# Designing a minibinder for a UspA domain

A tryptophan on a helix marks this site on a UspA domain-containing protein from the Terrabacteria group. Arginines and a hydrophobic β-strand lie nearby. All structures and binding effects described here come from computer prediction, not laboratory testing.

Target sequence: MEISSILYATDGSPHARKALDWVADIAVRRRAKVIIVTAYEPIPRDLGTPYLEELMARRPAEGEALVREAAAVIDQQGLPHEEEVLEGPAAEAILQVAQVRKVDLIVMGSRGRGRLEAALLGSVSQRVVQEAPCPVLIVR

Starting binder, 67 residues: SREERLERIAGNFEFEDNGIFILVDPSGFDEDEDDDDDDDKEEILELAFDILDELIDEAMELFRERQ

In silico complex, binder last:
Amino acid sequence: MEISSILYATDGSPHARKALDWVADIAVRRRAKVIIVTAYEPIPRDLGTPYLEELMARRPAEGEALVREAAAVIDQQGLPHEEEVLEGPAAEAILQVAQVRKVDLIVMGSRGRGRLEAALLGSVSQRVVQEAPCPVLIVR
Amino acid sequence: SREERLERIAGNFEFEDNGIFILVDPSGFDEDEDDDDDDDKEEILELAFDILDELIDEAMELFRERQ
């Protein structure tokens, strides 16, 4: 089966960082493009000055730093890559990019920032697995 | 033996066909006390990716069948 594009979703968590190494190796073996996706929490637009302006600067900048870090790893392999920094919810952002870009595989960590959670999958990964338009690799 | 190593490596992958996803736990690759040799570690990772490639193809086929 041909894989032309892989979506890598990250929130900077330990599980997402482990997933990045697996994405890189899969993409090399499959000669696939990597679409790096992160989502930041929606910014309430009724906050007022200066809080709205501070969040409008900070949250996208944090997302850009995350995708730049991941892109550097993929770039070291000489692979094509694209980056998406979106205002989420995270599961919806991931699923929308996967559908619009028609990705062949989604790769993500099993859990996000709730590293003390005993559950096998976090809420984002569980929803992505249930609704994805393609197979999902979960890295623990 | 090679077959025993493959079975141990495969135990770090879970394939779920009711949700069409693959789960991998990389921490299992570090627990073998016989793997002090760098060549053994490189071989283990290569076998793990070979297994993963087959699981990805199986998942894609199952996904196509459910559409």
């Amino acid at each position: 089966m041909e894989i032309s594009s892989i979506l890598y979703a990250t929130d900077g968590s330990p599980h997402a960082r482990k997933a990045l190494d697996w994405v890189a190796d899969i993409a090399v073996r499959r000669r696939a493009k990597v679409i790096i996706v992160t989502a930041y929490e929606p910014i309430p637009r009724d906050l007022g000055t200066p809080y709205l302006e501070e969040l409008m600067a900070r949250r996208p900048a944090e997302g850009e730093a995350l995708v730049r870090e991941a892109a550097a790893v993929i770039d070291q392999q000489g692979l094509p890559h694209e980056e998406e920094v979106l205002e989420g919810p995270a599961a919806e952002a991931i699923l929308q990019v996967a559908q619009v870009r028609k990705v062949d595989l989604i790769v993500m960590g099993s859990r996000g920032r709730g590293r003390l959670e005993a559950a096998l999958l976090g809420s984002v990964s569980q929803r992505v697995v249930q609704e994805a338009p393609c197979p999902v690799l979960i890295v623990r | 033996s090679r077959e025993e190593r493959l079975e141990r490596i495969a135990g770090n992958f879970e394939f779920e066909d009711n949700g069409i996803f693959i789960l991998v736990d990389p921490s299992g690759f570090d627990e073998d006390e016989d793997d002090d040799d760098d060549d053994d570690k490189e071989e283990i990772l290569e076998l793990a990716f070979d297994i993963l490639d087959e699981l990805i193809d199986e998942a894609m086929e199952l996904f196509r069948e459910r559409q």

The binder pairs its second strand with the target's strand and lays its third helix across target Trp22, Arg29, Arg30 and Pro135. Replacements are always in the binder, and each variant is compared with its parent, the best design so far.

## Val24Ala and Ile56Gln

Problem: Is this variant predicted to bind more tightly or more loosely than the parent?

Solution: Much more loosely, by prediction. In the parent, strand residue Val24 touches target Trp22 and Val139, while helical Ile56 meets target Ile26. The variant finds no reliable pose, perhaps because shrinking one side chain and making the other polar removes hydrophobic support.

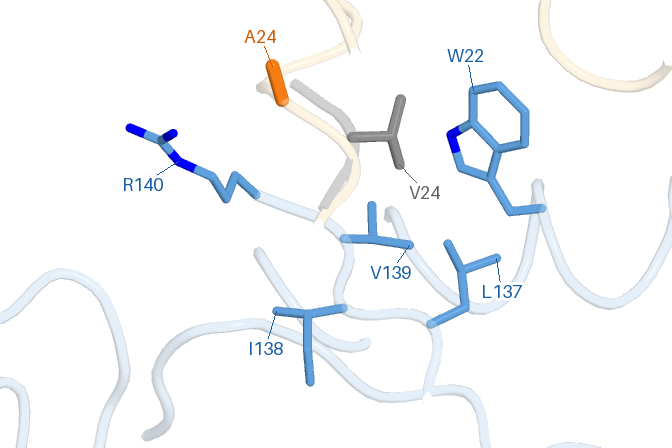
Val24Ala near target Trp22 and Val139, with the old side chain gray, the new one orange and target residues blue. Dashes in these pictures mark polar contacts in a single prediction; the discussion ignores those that don't recur across predictions.

## Ile22Glu and Asp25Thr

Problem: Does this variant gain or lose predicted affinity?

Solution: It loses predicted affinity. Binder Ile22 forms backbone hydrogen bonds with target Val136 and Ile138 and rests against Leu137, whereas glutamate only grazes Ile138. Threonine in the following loop largely gives up Asp25's contact with target Arg140. A charge probably suits the hydrophobic strand poorly.

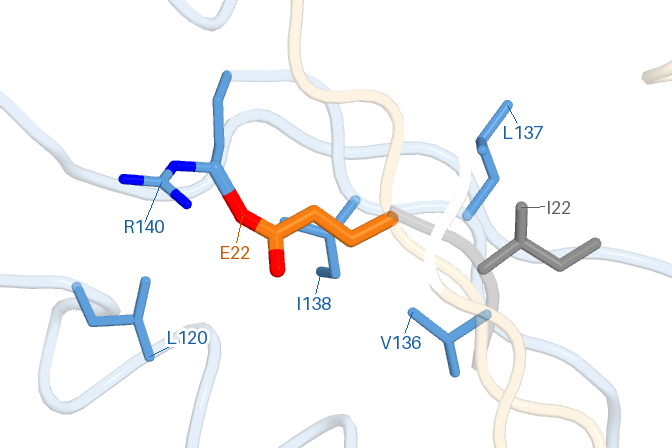
Ile22Glu beside target Val136, Leu137 and Ile138.

## Ala59Thr and Gln67Leu

Problem: True or false: this variant is expected to outperform the parent.

Solution: False; it is expected to underperform, and its placement is uncertain. The parent's helical Ala59 sits against target Pro135, where branched threonine may fit badly. Terminal Gln67 has no lasting contact to lose, though its replacement could contribute.

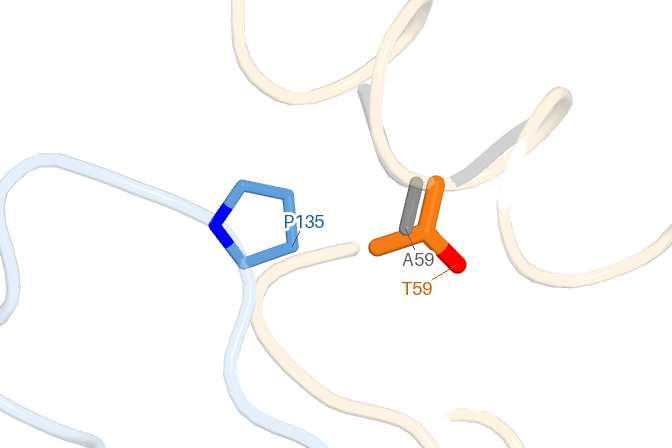
Ala59Thr beside target Pro135.

## Phe21Tyr and Ile22Gln

Problem: Is the modelled binding tighter or looser?

Solution: Looser, in the model. Binder Phe21 lies against target Val129 and Val136. In the variant, Tyr21 takes over Ile22's backbone bonds to target Val136 and Ile138, and Gln22 touches Ile138 instead of Leu137. The strand appears to slip out of register, possibly because glutamine is too polar here.

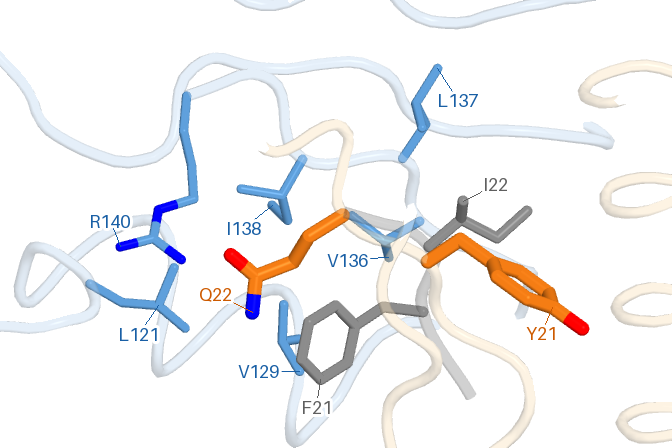
Phe21Tyr and Ile22Gln near target Val129, Val136 and Ile138.

## Ala48Leu and Leu52Phe

Problem: What happens to predicted affinity?

Solution: Predicted affinity falls. On the parent's third helix, Ala48 brushes target Trp22, and Leu52 nestles among target Trp22, Ile26 and Leu137. No dependable pose emerges with both enlarged, which suggests crowding.

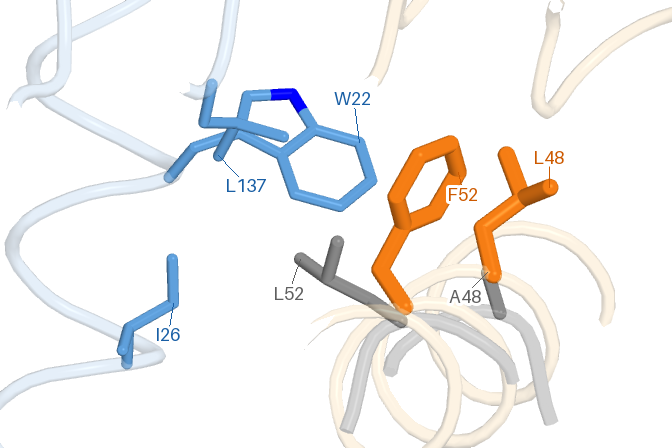
Ala48Leu and Leu52Phe near target Trp22, Ile26 and Leu137.

## Phe49Tyr and Phe63Trp

Problem: True or false: this variant should beat the parent in predicted binding.

Solution: True, it is predicted to bind better and becomes the parent. Near the helix's end, Trp63 keeps phenylalanine's contacts with target Pro133, Cys134 and Pro135 and adds a hydrogen bond to the Pro133 backbone. Tyr49 retains target Trp22 and Asp25 but loses Arg29. The new bond may help, although neither replacement is tested alone.

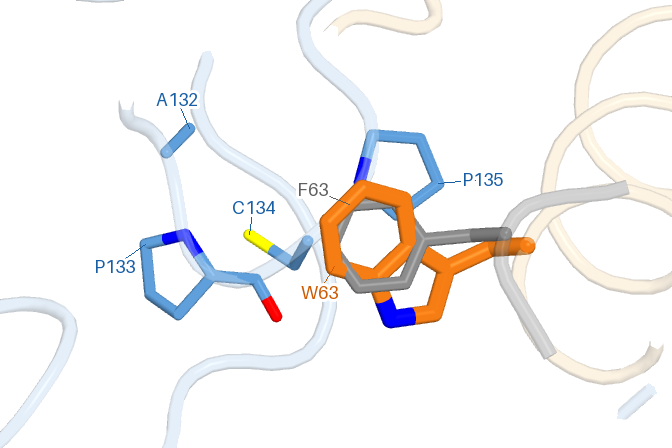
Phe63Trp beside target Pro133, Cys134 and Pro135.

## Tyr49Phe and Leu52Phe

Problem: Is this a tighter or a looser binder in the prediction?

Solution: A far looser one is predicted, with no trustworthy pose. Phenylalanine at binder position 49 is compatible with docking in the starting design, so suspicion falls on Leu52Phe. Its rigid ring may not fit among target Trp22, Ile26 and Leu137.

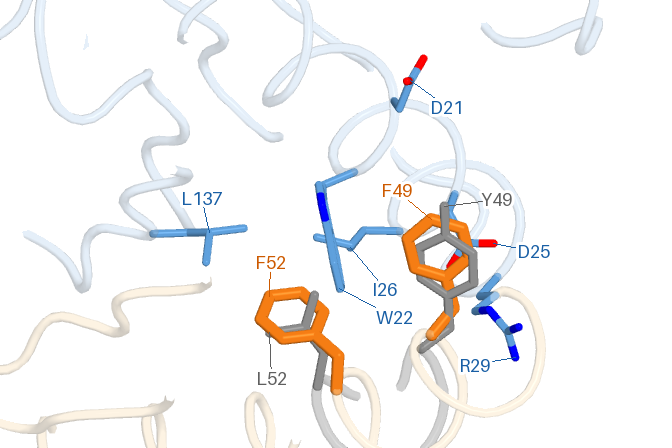
Tyr49Phe and Leu52Phe near target Trp22, Asp25 and Ile26.

## Glu46Asp and Ala59Leu

Problem: Does computed affinity rise or fall?

Solution: Computed affinity falls. Helical Glu46 forms a salt bridge with target Arg29, which the shorter aspartate hardly reaches. Leu59 still touches target Pro135, so the lost bridge is the more visible explanation, though added bulk may also matter.

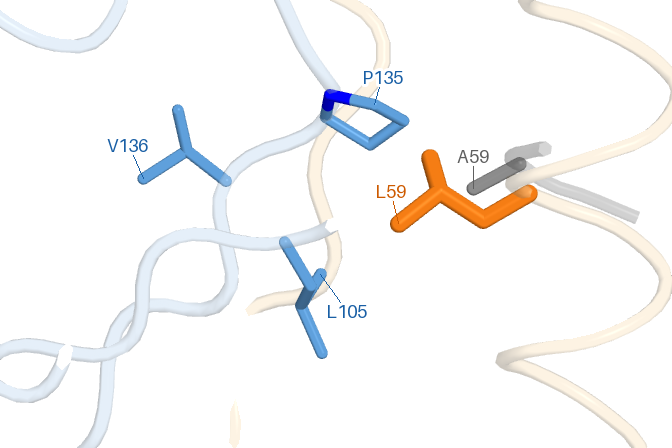
Ala59Leu near target Pro135.

## Leu23Val and Asp57Trp

Problem: True or false: the model favors this variant over the parent.

Solution: False; it is predicted to bind far worse. Strand residue Leu23 reaches target Leu120, Ile138 and Arg140, but valine keeps only Arg140. On the helix, Trp57 leans on target Met1, giving up aspartate's hydrogen bond to that residue and its salt bridge with Arg30. Both losses plausibly count.

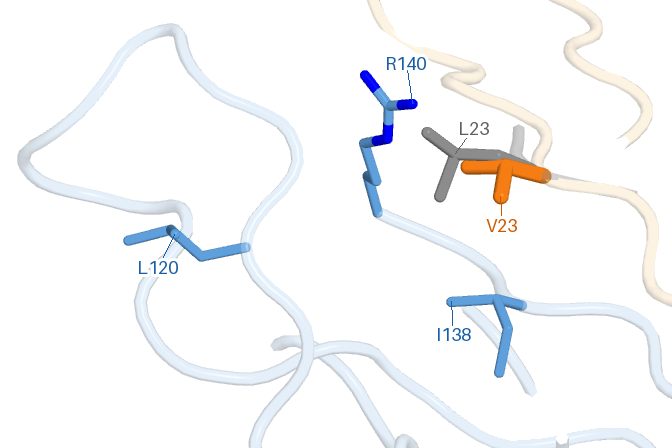
Leu23Val near target Leu120, Ile138 and Arg140.

## Asn18Val and Trp63Tyr

Problem: Is binding expected to tighten or loosen?

Solution: It is expected to loosen greatly. Binder Tyr63 keeps tryptophan's contacts, including the hydrogen bond to target Pro133, and the binder's loop loses only Asn18's faint touch on target Val129. The contacts do not explain so large a drop.

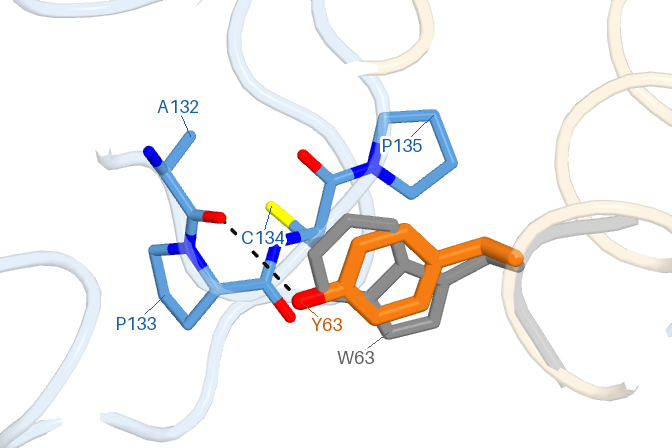
Trp63Tyr beside target Pro133, Cys134 and Pro135.

## Asn18Tyr and Val24Thr

Problem: Is predicted affinity gained or lost?

Solution: Much predicted affinity is lost. Binder Thr24 hydrogen-bonds to target Arg140 but abandons valine's contact with Trp22 and its backbone pairing with Ile138 and Arg140. Tyr18 finds no steady partner. Threonine resembles valine in shape, so its polarity may be what unsettles the strand.

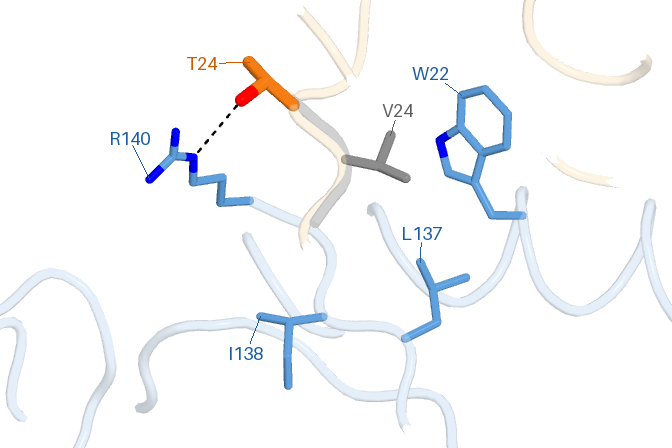
Val24Thr near target Trp22, Ile138 and Arg140.

## Phe21Tyr and Val24Leu

Problem: True or false: this variant outperforms the parent in the model.

Solution: True, predicted binding improves, and both replacements carry forward. Binder Tyr21 keeps target Val129 and Val136 and also reaches Leu121. Leu24 preserves valine's backbone bonds and its contact with target Trp22, perhaps filling the space better. Tyrosine's different showing here suggests that its earlier partner, Ile22Gln, is the liability in that pair.

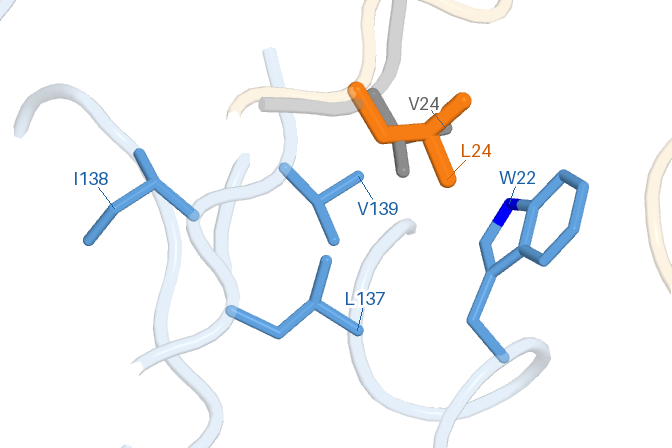
Val24Leu near target Trp22, Leu137 and Val139.

## Leu6Ile and Gly11Asp

Problem: Is this variant modelled as tighter or looser?

Solution: It is modelled as tighter and becomes the parent. Both positions lie in the binder's first helix and make no steady target contact before or after. An effect on the binder's own fold is possible, but the contacts offer no explanation.

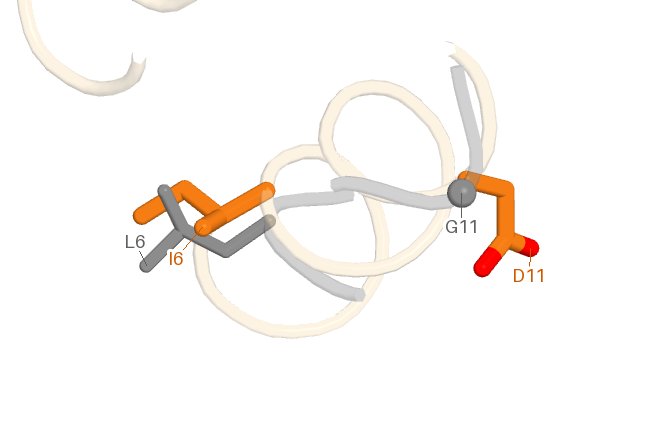
Leu6Ile and Gly11Asp, with no target residue close enough to draw.

## Glu46Arg and Ala59Asp

Problem: Does this variant gain or lose computed affinity?

Solution: It loses a great deal of computed affinity and has no reliable pose. Arginine at binder position 46 would repel target Arg29, glutamate's salt-bridge partner. Asp59 would put a charge where alanine meets nonpolar target Pro135. Either could be responsible.

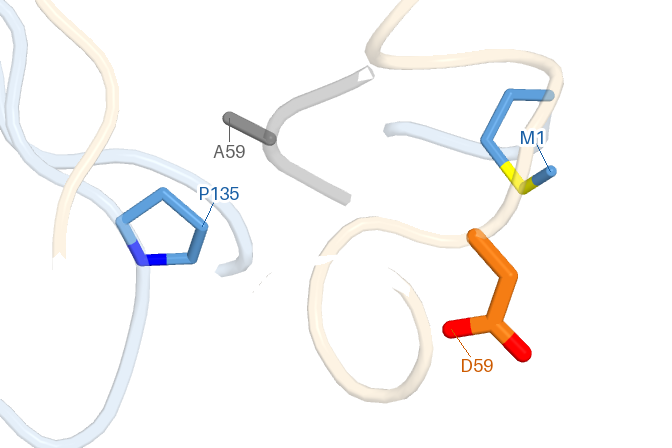
Ala59Asp near target Pro135 and Met1, with the variant laid onto the parent's pose.

## Tyr21Leu and Tyr49Gln

Problem: True or false: this variant is predicted to surpass the parent.

Solution: False; it falls far short in predicted binding. Binder Leu21 trades tyrosine's side-chain contacts with target Val129 and Val136 for Leu137 and backbone bonds to Val136 and Ile138, suggesting another strand slip. Gln49 still meets target Trp22 and Asp25, but without a ring's broad face.

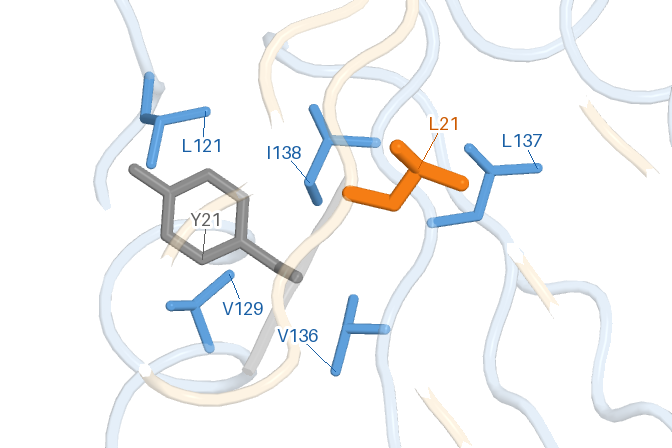
Tyr21Leu near target Val129, Val136 and Leu137.

## Leu52Val and Asp57Asn

Problem: Is a tighter or a looser complex predicted?

Solution: A looser one is predicted. Binder Val52 keeps target Trp22 and Ile26 but misses Leu137, and Asn57 turns the salt bridge with target Arg30 into a hydrogen bond. Shorter reach and lost charge may both contribute.

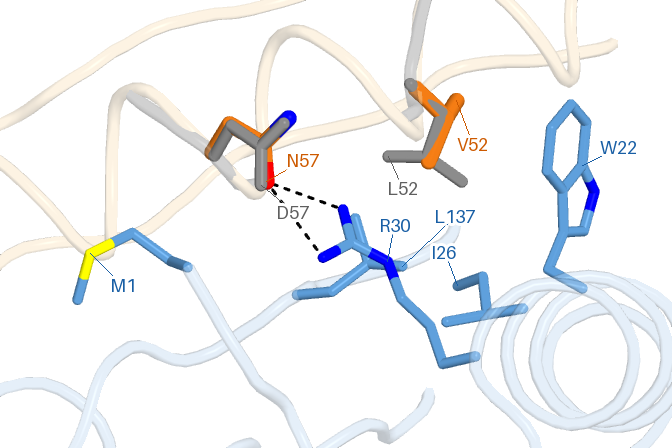
Leu52Val and Asp57Asn near target Trp22, Ile26, Arg30 and Leu137.

## The final design

The best design overall carries Leu6Ile, Gly11Asp, Phe21Tyr, Val24Leu, Phe49Tyr and Phe63Trp. It is predicted to bind far better than the start, with a confidently modelled interface.

Final sequence: SREERIERIADNFEFEDNGIYILLDPSGFDEDEDDDDDDDKEEILELAYDILDELIDEAMELWRERQ

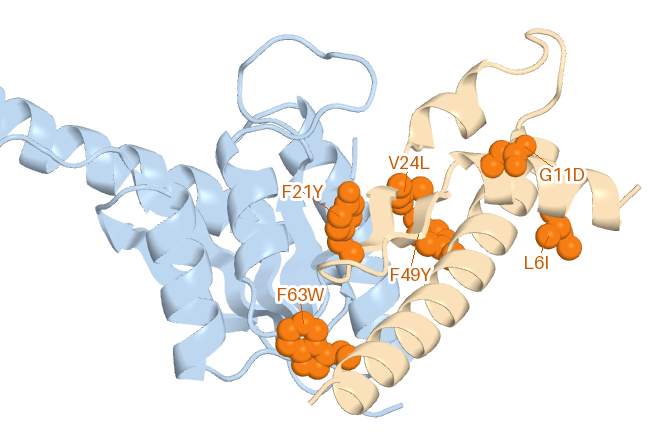
The final complex, with the target pale blue, the binder pale orange and side chains that differ from the start as orange spheres.

## What this target wants

Because replacements come in pairs, preferences at single positions are inferences. The predictions favor a binder strand paired in register with target Val136, Ile138 and Arg140, carrying an aromatic ring at position 21, isoleucine at 22 and leucines at 23 and 24.

Along the binder's helix, they favor an aromatic at 49 against target Trp22, leucine at 52, a hydrophobic residue at 56, and small Ala59 and broad Trp63 by target Pro135. Acidic binder residues 46, 50, 53 and 57 complement target Arg29 and Arg30.

The predictions argue against polar side chains at binder positions 22 and 24, resizing Leu52, enlarging Ala59, and shortening, neutralizing or reversing the acids that face the target's arginines.